# Fitting a minibinder to a streptococcal DUF5085 protein

This site on the DUF5085 family protein from Streptococcus poses a mixed chemical problem. Its helices and strands present nonpolar side chains, interspersed with charged residues and flanked by glycine-rich loops. A binder must cover oily surface while compensating any polar group it takes away from water.

Target sequence: MDYIVAQGVTNEDIFEARNIIRKRKYFHVSQMREELADFVMAVEKSGGHPAGPLVYSLNNVPQGGYMDIEFFLPLEEDDIEIEGMRFSSYFELTNVIMASVDHDYENLTKEAYARLLWTLEQNHQNQNTPFYHVLTTEGDGRVTVLLGHAY

Starting minibinder, 92 residues: MSEFSDEEVEEFLEELRRKLREFLEKVERGEETKEDYEEIYDFLASYKGKDPKSIGQSLKILFFIMLFFGGITEETVEKFVEEIRRLLEERR

Predicted complex (target, then binder):
Amino acid sequence: MDYIVAQGVTNEDIFEARNIIRKRKYFHVSQMREELADFVMAVEKSGGHPAGPLVYSLNNVPQGGYMDIEFFLPLEEDDIEIEGMRFSSYFELTNVIMASVDHDYENLTKEAYARLLWTLEQNHQNQNTPFYHVLTTEGDGRVTVLLGHAY
Amino acid sequence: MSEFSDEEVEEFLEELRRKLREFLEKVERGEETKEDYEEIYDFLASYKGKDPKSIGQSLKILFFIMLFFGGITEETVEKFVEEIRRLLEERR
């Protein structure tokens, strides 16, 4: 039986990273840029060095623009402690589908959510994780939206 | 005598500001290319500072956050340059 994907959706067996510094925070969407930048700068001020892309997860359905966000940044360091943050030696998502966005980020991210959810529906699957957003700075940059799925 | 690294930071920031303003002009005309983005990323990654482990990756991430949420404008360019200044000065 063939797996049905929306246009622009791909699937992968695994998404993983090591030495992840994490922070979870609740704030209004208007503060998103500042909150992400503050997280990265706080890690740098504490001596952490990024070893992979910045990631964030959206853990709620926003009401009135308020978002439950977790920030993730893979580091070169395996022994760093940063106030207000948690360290995890390993992170993985299995059975992931993803869609990438390289322009018009606000509008096309919403479209990416819709395409991922449509893909789950066509395959009679359930969403197992929040939406993760991987901010890749290679080339001209892109955001890959991904989630874990299961039957 | 002032530290050698302070002058290097200012030179880096002056070049960064110049590159960002040139890029902004292209964006305003709708003429920017993928190579223009890559030039900015490559420049940010080139920062060598006094720290043996370069902070260049963090600078690239901060630039993409600006693009992703704020876009490039006169205001966001100046905010970004000032954020980088603070980060580089605090790391010394």

All structures here are predicted, and every verdict on binding is computed from them rather than measured.

Each variant is made from the parent sequence, meaning the best design so far. Target residues are always called "target"; all others belong to the binder.

## 1. S58->R, K60->Y, E90->L

If I introduce S58->R, K60->Y and E90->L, does predicted binding go down?

Result: Yes, it drops sharply. In the parent sequence, helix 3 uses S58 to hydrogen-bond to target E44 and K60 to touch target T137, while E90 in helix 4 forms a salt bridge with target K45. The variant cannot be placed reliably on the target, so the damage cannot be traced to one mutation.

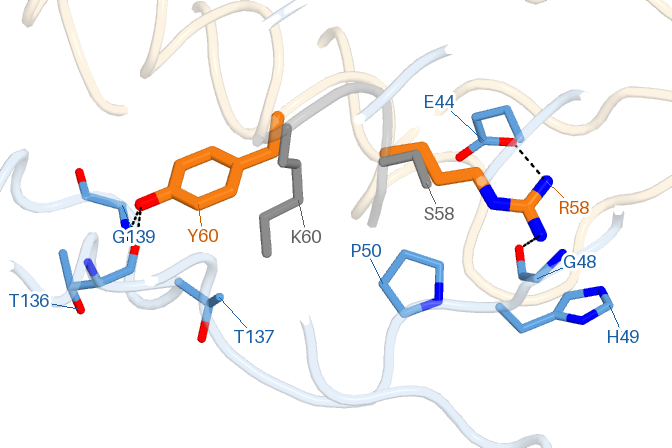
S58->R and K60->Y near target E44, H49 and T137, with old side chains gray, new ones orange and target residues blue. These views use one predicted model apiece and draw its polar contacts as dashes; the text counts only contacts that most of the models share.

## 2. I65->F

Is I65->F likely to harm binding?

Result: Yes, the predicted harm is large. I65, in helix 3, rests against target R33, L36 and L54. Phenylalanine reaches target M32 and L135 but gives up target L54, and nearby I61 and L62 also lose contacts. The bulky ring probably disturbs how the helix sits.

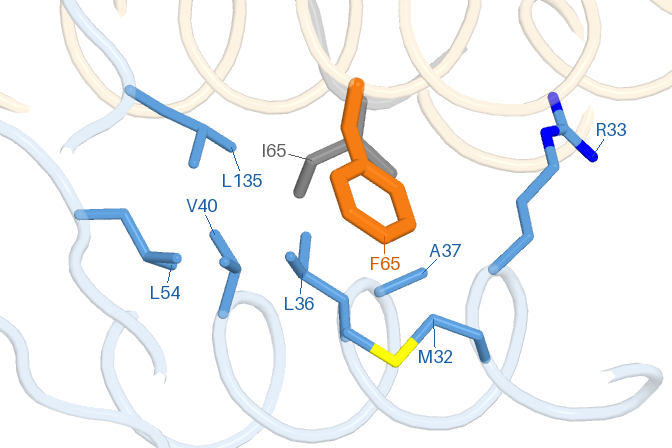
I65->F among target M32, R33, L36, L54 and L135.

## 3. E38->D, Y41->F, E83->D

Should the combination of E38->D, Y41->F and E83->D be avoided?

Result: Not necessarily; it is predicted to be neutral. In helix 2, the shorter D38 only grazes target G139 and D140, while F41 keeps target T137 but leaves target G139. In helix 4, D83 preserves the salt bridge to target R33 and adds target M41. Conserving charge and aromatic character seems sufficient here, and the parent sequence stays.

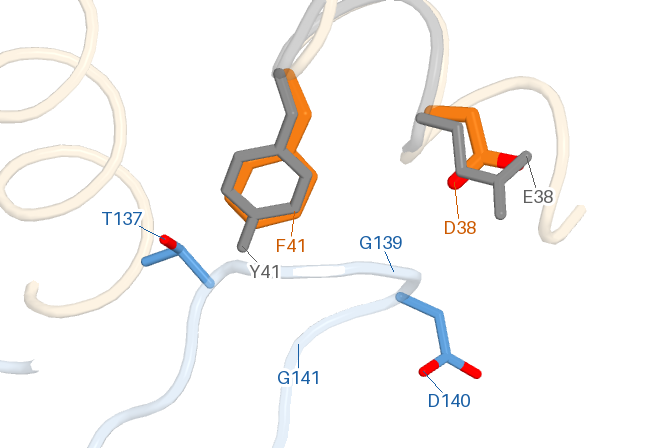
Y41->F and E38->D beside target T137, G139 and D140.

## 4. Q57->R, F68->N, G71->D

Do Q57->R, F68->N and G71->D bring about stronger binding than that of the parent sequence?

Result: Yes, stronger binding is predicted, and this becomes the parent sequence. In helix 3, Q57 simply touches target P50, whereas the longer arginine hydrogen-bonds to that residue's backbone and extends along target A51 and G52. N68 keeps target Y105 but loses target V143. Loop residue D71 gains a backbone hydrogen bond to target R33, as does M66. The added polar bonds may outweigh the lost packing, but no single mutation can take the credit.

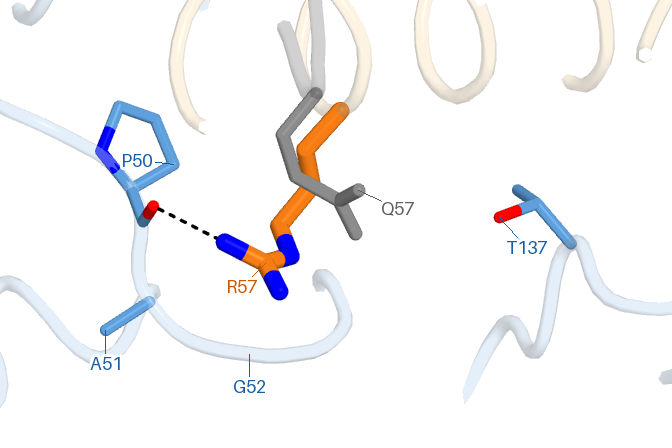
Q57->R beside target P50, A51 and G52.

## 5. R57->Q, K60->A, E83->V

Put plainly, do R57->Q, K60->A and E83->V help or harm predicted binding?

Result: Neither, really. Q57 retains target P50 but loses the hydrogen bond, A60 no longer reaches target T137, and V83, like the glutamate it replaces, only brushes target M41. New contacts from P52 and K53 may compensate. R57 thus appears dispensable in this combination, though the parent sequence keeps it.

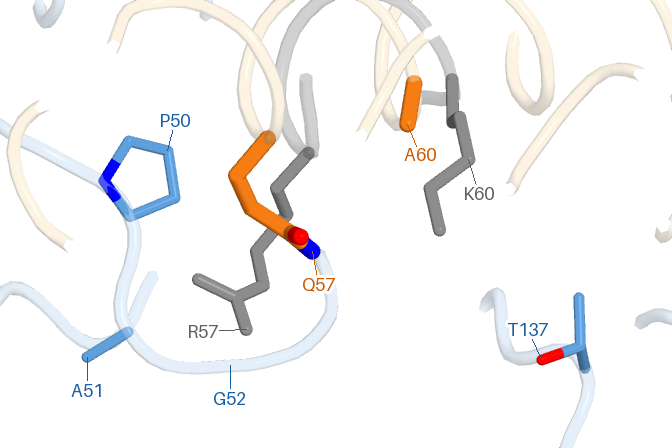
R57->Q and K60->A near target P50, A51, G52 and T137.

## 6. L87->R

Does the L87->R variant hold on to the target more tightly?

Result: Seemingly not; its modelled grip loosens greatly. Arginine keeps this helix 4 position against target M41 and E44 and even adds a salt bridge to the latter. Elsewhere, R57, T76 and E90 each lose some packing. The contacts do not fully explain the drop, but confining a charge beside methionine may cost more than the salt bridge repays.

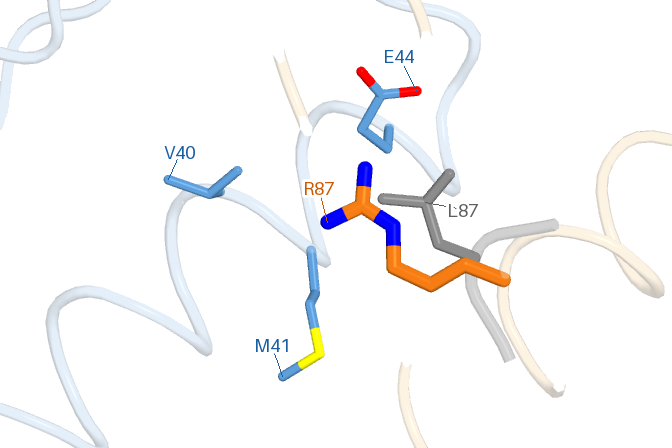
L87->R facing target V40, M41 and E44.

## 7. I65->Y

If I introduce I65->Y, does predicted binding go down?

Result: Yes, it falls steeply. Tyrosine keeps target L36 but loses target R33 and L54, and F69 parts from target L135. As with phenylalanine, a rigid ring seems a poor fit for a space that accommodates compact, branched isoleucine.

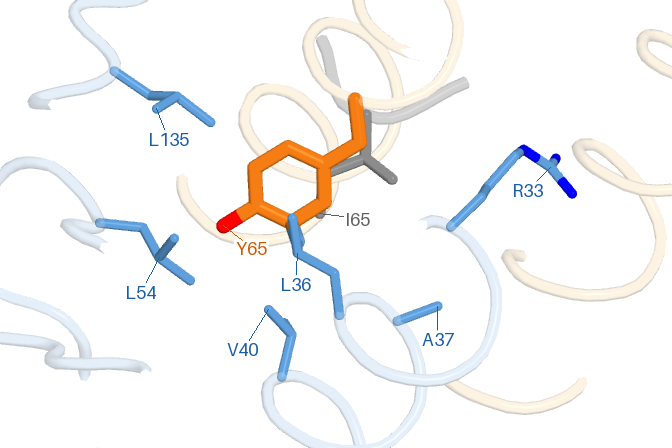
I65->Y among target R33, L36, L54 and L135.

## 8. E38->L, L87->Q, R91->Y

Are E38->L, L87->Q and R91->Y likely to harm binding?

Result: Yes, they are predicted to be harmful. L38 still touches target G139, and Q87 keeps target M41 but not target E44. The largest contact change is at R91 in helix 4, which pairs with target E44 and hydrogen-bonds to target H49 and the backbone of target E44, G47 and G48. Tyrosine merely skims target E44. That lost network is a plausible cause, although this variant does not isolate it.

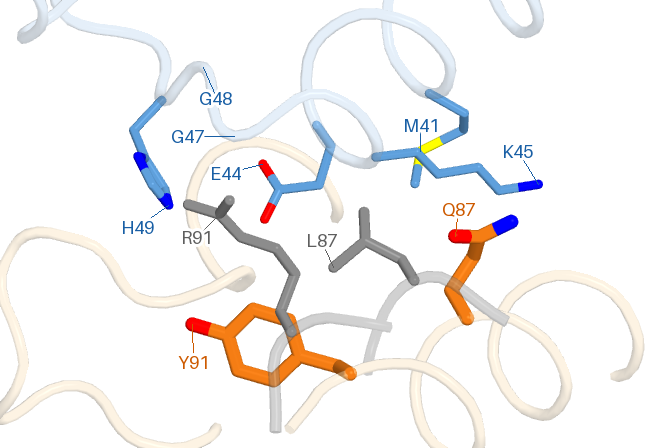
R91->Y and L87->Q near target M41, E44, G47, G48 and H49.

## 9. R91->Y

Should R91->Y on its own be avoided?

Result: Yes, predicted binding drops. Here tyrosine does hydrogen-bond to target E44 and H49, but the salt bridge and the bonds to the target backbone disappear. One neutral hydroxyl apparently cannot replace arginine's charge and spread of hydrogen-bond donors. This mutation could therefore account for the loss in variant 8.

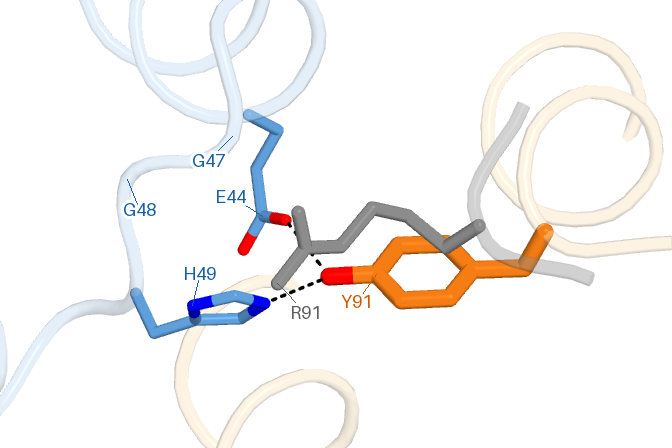
R91->Y beside target E44, G47, G48 and H49.

## 10. F64->M, I65->M, R91->Q

Do F64->M, I65->M and R91->Q give stronger binding than the parent sequence?

Result: No, computed binding weakens greatly. F64 in helix 3 spans target Y105, L135, T137, G141, R142 and V143, of which methionine retains only target L135 and G141. M65 loses target L54, and Q91 makes no lasting contact. Flexible chains seem to fill these spaces less well, but with R91 also replaced, the blame cannot be divided.

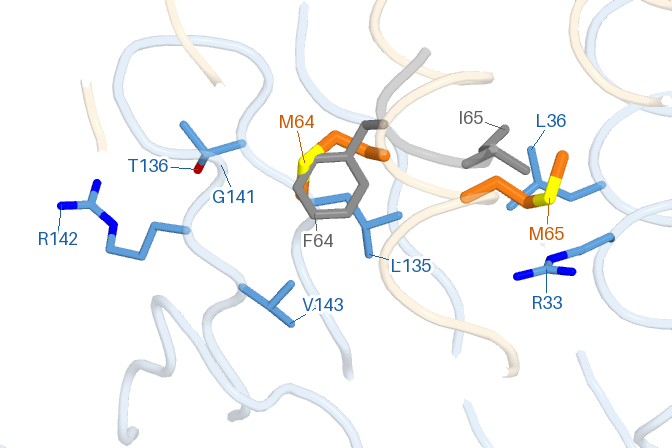
F64->M and I65->M near target R33, L36, L135, G141 and V143.

## 11. I55->V

Put plainly, does I55->V help or harm predicted binding?

Result: It helps, and V55 enters the parent sequence. I55, in helix 3, makes only glancing contact with target E44, and valine has no consistent target partner. The contacts do not explain the gain. Trimming a carbon might let the helix settle more comfortably, but that is conjecture.

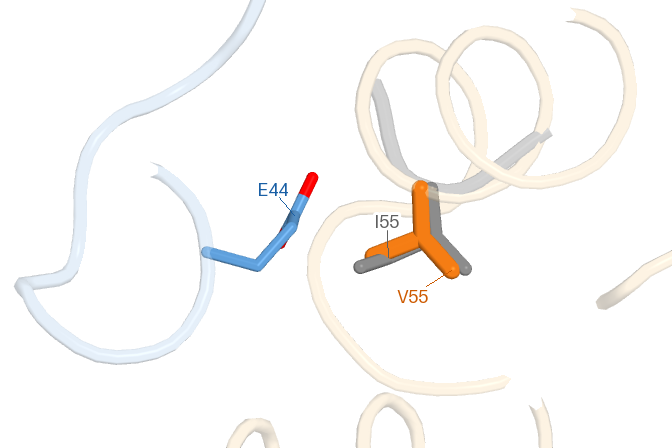
I55->V near target E44.

## 12. E38->N, R57->N, I65->Y

Does the variant with E38->N, R57->N and I65->Y hold the target more tightly?

Result: Seemingly not; its predicted grip is far looser. N38 meets target D140, but the short N57 loses the hydrogen bond to target P50 and scarcely reaches it. Y65 again misses target L54. Since I65->Y is very damaging alone in variant 7, it is the leading suspect.

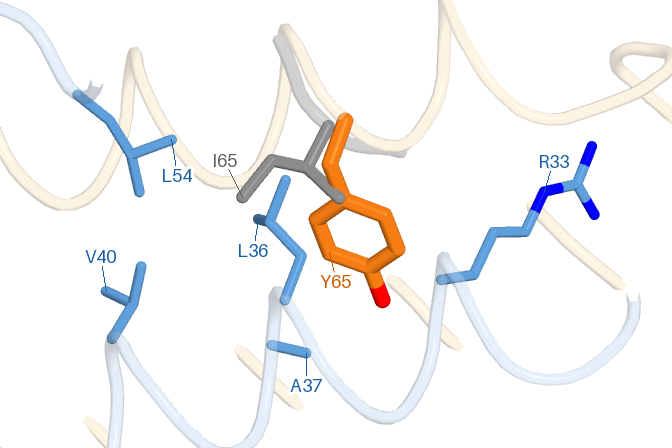
I65->Y among target R33, L36, A37, V40 and L54.

## 13. K19->R

If I introduce K19->R, does predicted binding go down?

Result: No, it holds steady. At this helix 1 position, neither side chain makes lasting contact with the target. Exchanging one positive residue for another outside the interface would be expected to matter little, and the parent sequence is unchanged.

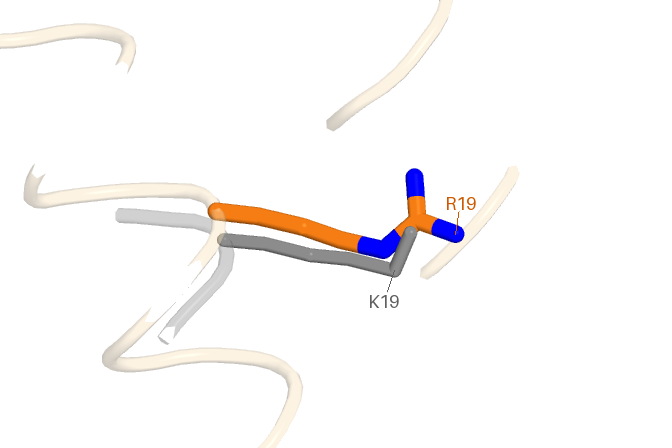
K19->R, with no target residue close enough to be drawn.

## 14. I65->E, T76->V, L87->H

Are I65->E, T76->V and L87->H likely to harm binding?

Result: Yes, severe harm is predicted. In the parent sequence, I65 lies against target R33, L36 and L54, T76 in helix 4 against target R33, and L87 against target M41 and E44. The variant yields no trustworthy bound arrangement. Placing a carboxylate among leucines is probably costly, though the other mutations may contribute.

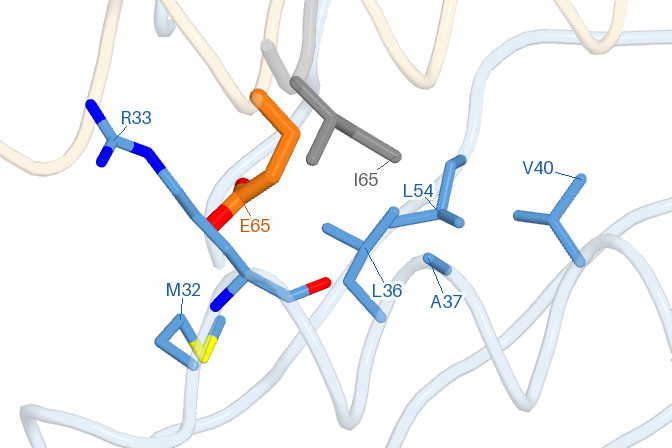
I65->E near target R33, L36, V40 and L54.

## 15. L62->F, G70->E, E90->K

Should the combination of L62->F, G70->E and E90->K be avoided?

Result: Yes, predicted binding drops heavily. In helix 3, F62 keeps target A37 and V40 and adds target M41. In the loop, E70 forms a salt bridge to target R33, but the backbone hydrogen bonds from positions 66, 69 and 70 to that arginine vanish. Glycine may permit a turn that glutamate resists. Reversing the charge at position 90 also ends its contact with target K45, so several causes are possible.

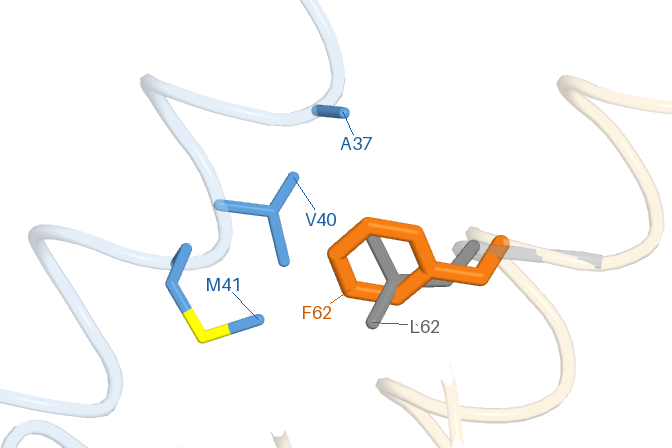
L62->F facing target A37, V40 and M41.

## 16. F64->L, I72->M, L87->F

Do F64->L, I72->M and L87->F strengthen binding relative to the parent sequence?

Result: No, modelled binding weakens. L64 retains target L135, T137 and G141 but loses target R142 and V143. Loop position 72 gives up a marginal contact with target R33, while F87 keeps leucine's partners. As in variant 10, losing the broad ring at position 64 may matter, though neither variant tests it alone.

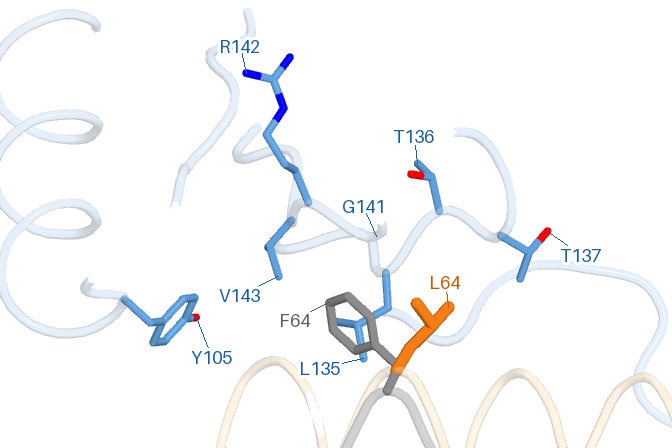
F64->L among target L135, T137, G141, R142 and V143.

## 17. S54->N

Put plainly, does S54->N help or harm predicted binding?

Result: It harms it. At this position early in helix 3, both serine and asparagine touch target H49, but with asparagine, D51 no longer rests against that histidine. The larger amide may crowd this corner. Variant 5 loses the same D51 contact without penalty, so that loss is an incomplete explanation.

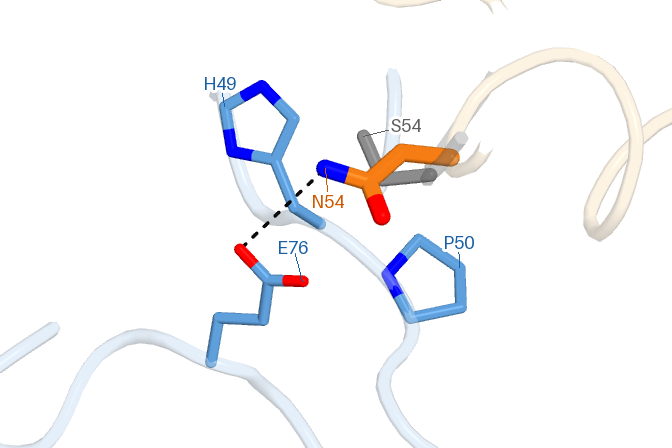
S54->N beside target H49, P50 and E76.

## 18. K19->R, Y37->K, Y41->F

Does the variant with K19->R, Y37->K and Y41->F hold the target more tightly?

Result: Seemingly yes; its predicted grip tightens, and all three mutations are kept. In helix 2, K37 touches target D140 as tyrosine does, but brings a complementary charge, although no salt bridge is modelled. F41 keeps target D140 and trades target G139 for target T137. R19 remains outside the interface. K19->R is neutral alone and Y41->F belongs to neutral variant 3, which points toward Y37->K without isolating it.

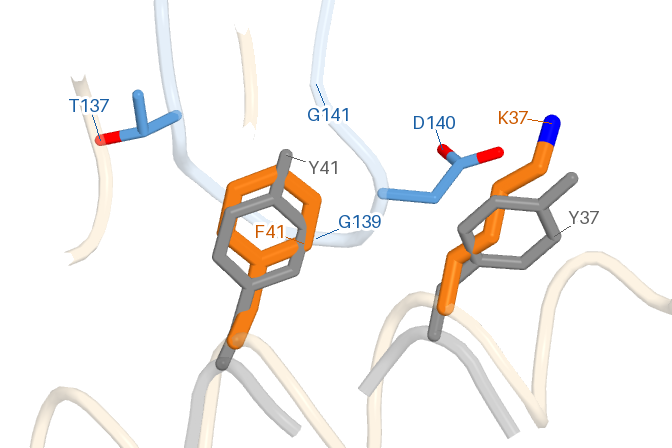
Y41->F and Y37->K beside target T137, G139, D140 and G141.

## The best design

Variant 18 is the best overall, with far better predicted binding than the start. It carries K19->R, Y37->K, Y41->F, I55->V, Q57->R, F68->N and G71->D.

Final sequence: MSEFSDEEVEEFLEELRRRLREFLEKVERGEETKEDKEEIFDFLASYKGKDPKSVGRSLKILFFIMLNFGDITEETVEKFVEEIRRLLEERR

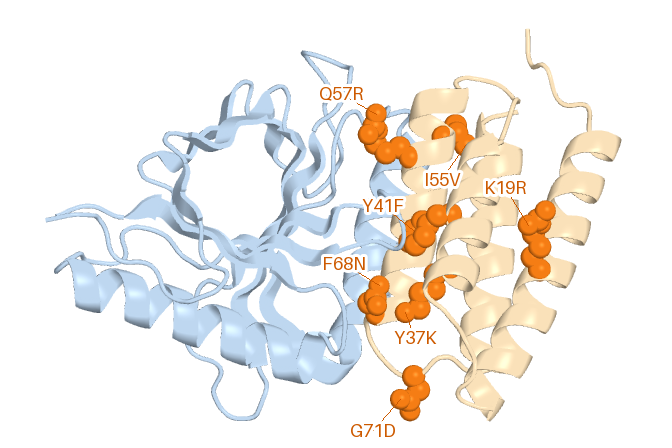
The whole final complex, with the target pale blue, the binder pale orange and side chains that differ from the start as orange spheres.

## What this target wants

The predictions favor a closely fitted nonpolar face on helix 3. The clearest preference is for isoleucine at position 65, against target L36 and L54. Beside it, F64 spreads an aromatic ring over target L135 and V143, although its support comes from combined mutations. I61, L62 and loop residue F69 complete this patch.

Around that core, the predictions favor arginine at position 91 for target E44 and the adjoining loop, leucine at 87 against target M41, small serine at 54 and valine at 55. The best design also offers backbone hydrogen bonds to target R33 from around G70, R57 to the backbone of target P50, and K37 and F41 to target D140, though their separate contributions are uncertain.

The predictions argue against aromatic residues at position 65, arginine at 87, tyrosine at 91 and asparagine at 54. More tentatively, they discourage a charge at 65 and replacing F64 or G70. A new salt bridge is no guarantee of better predicted binding when existing packing or backbone hydrogen bonds are lost along with it.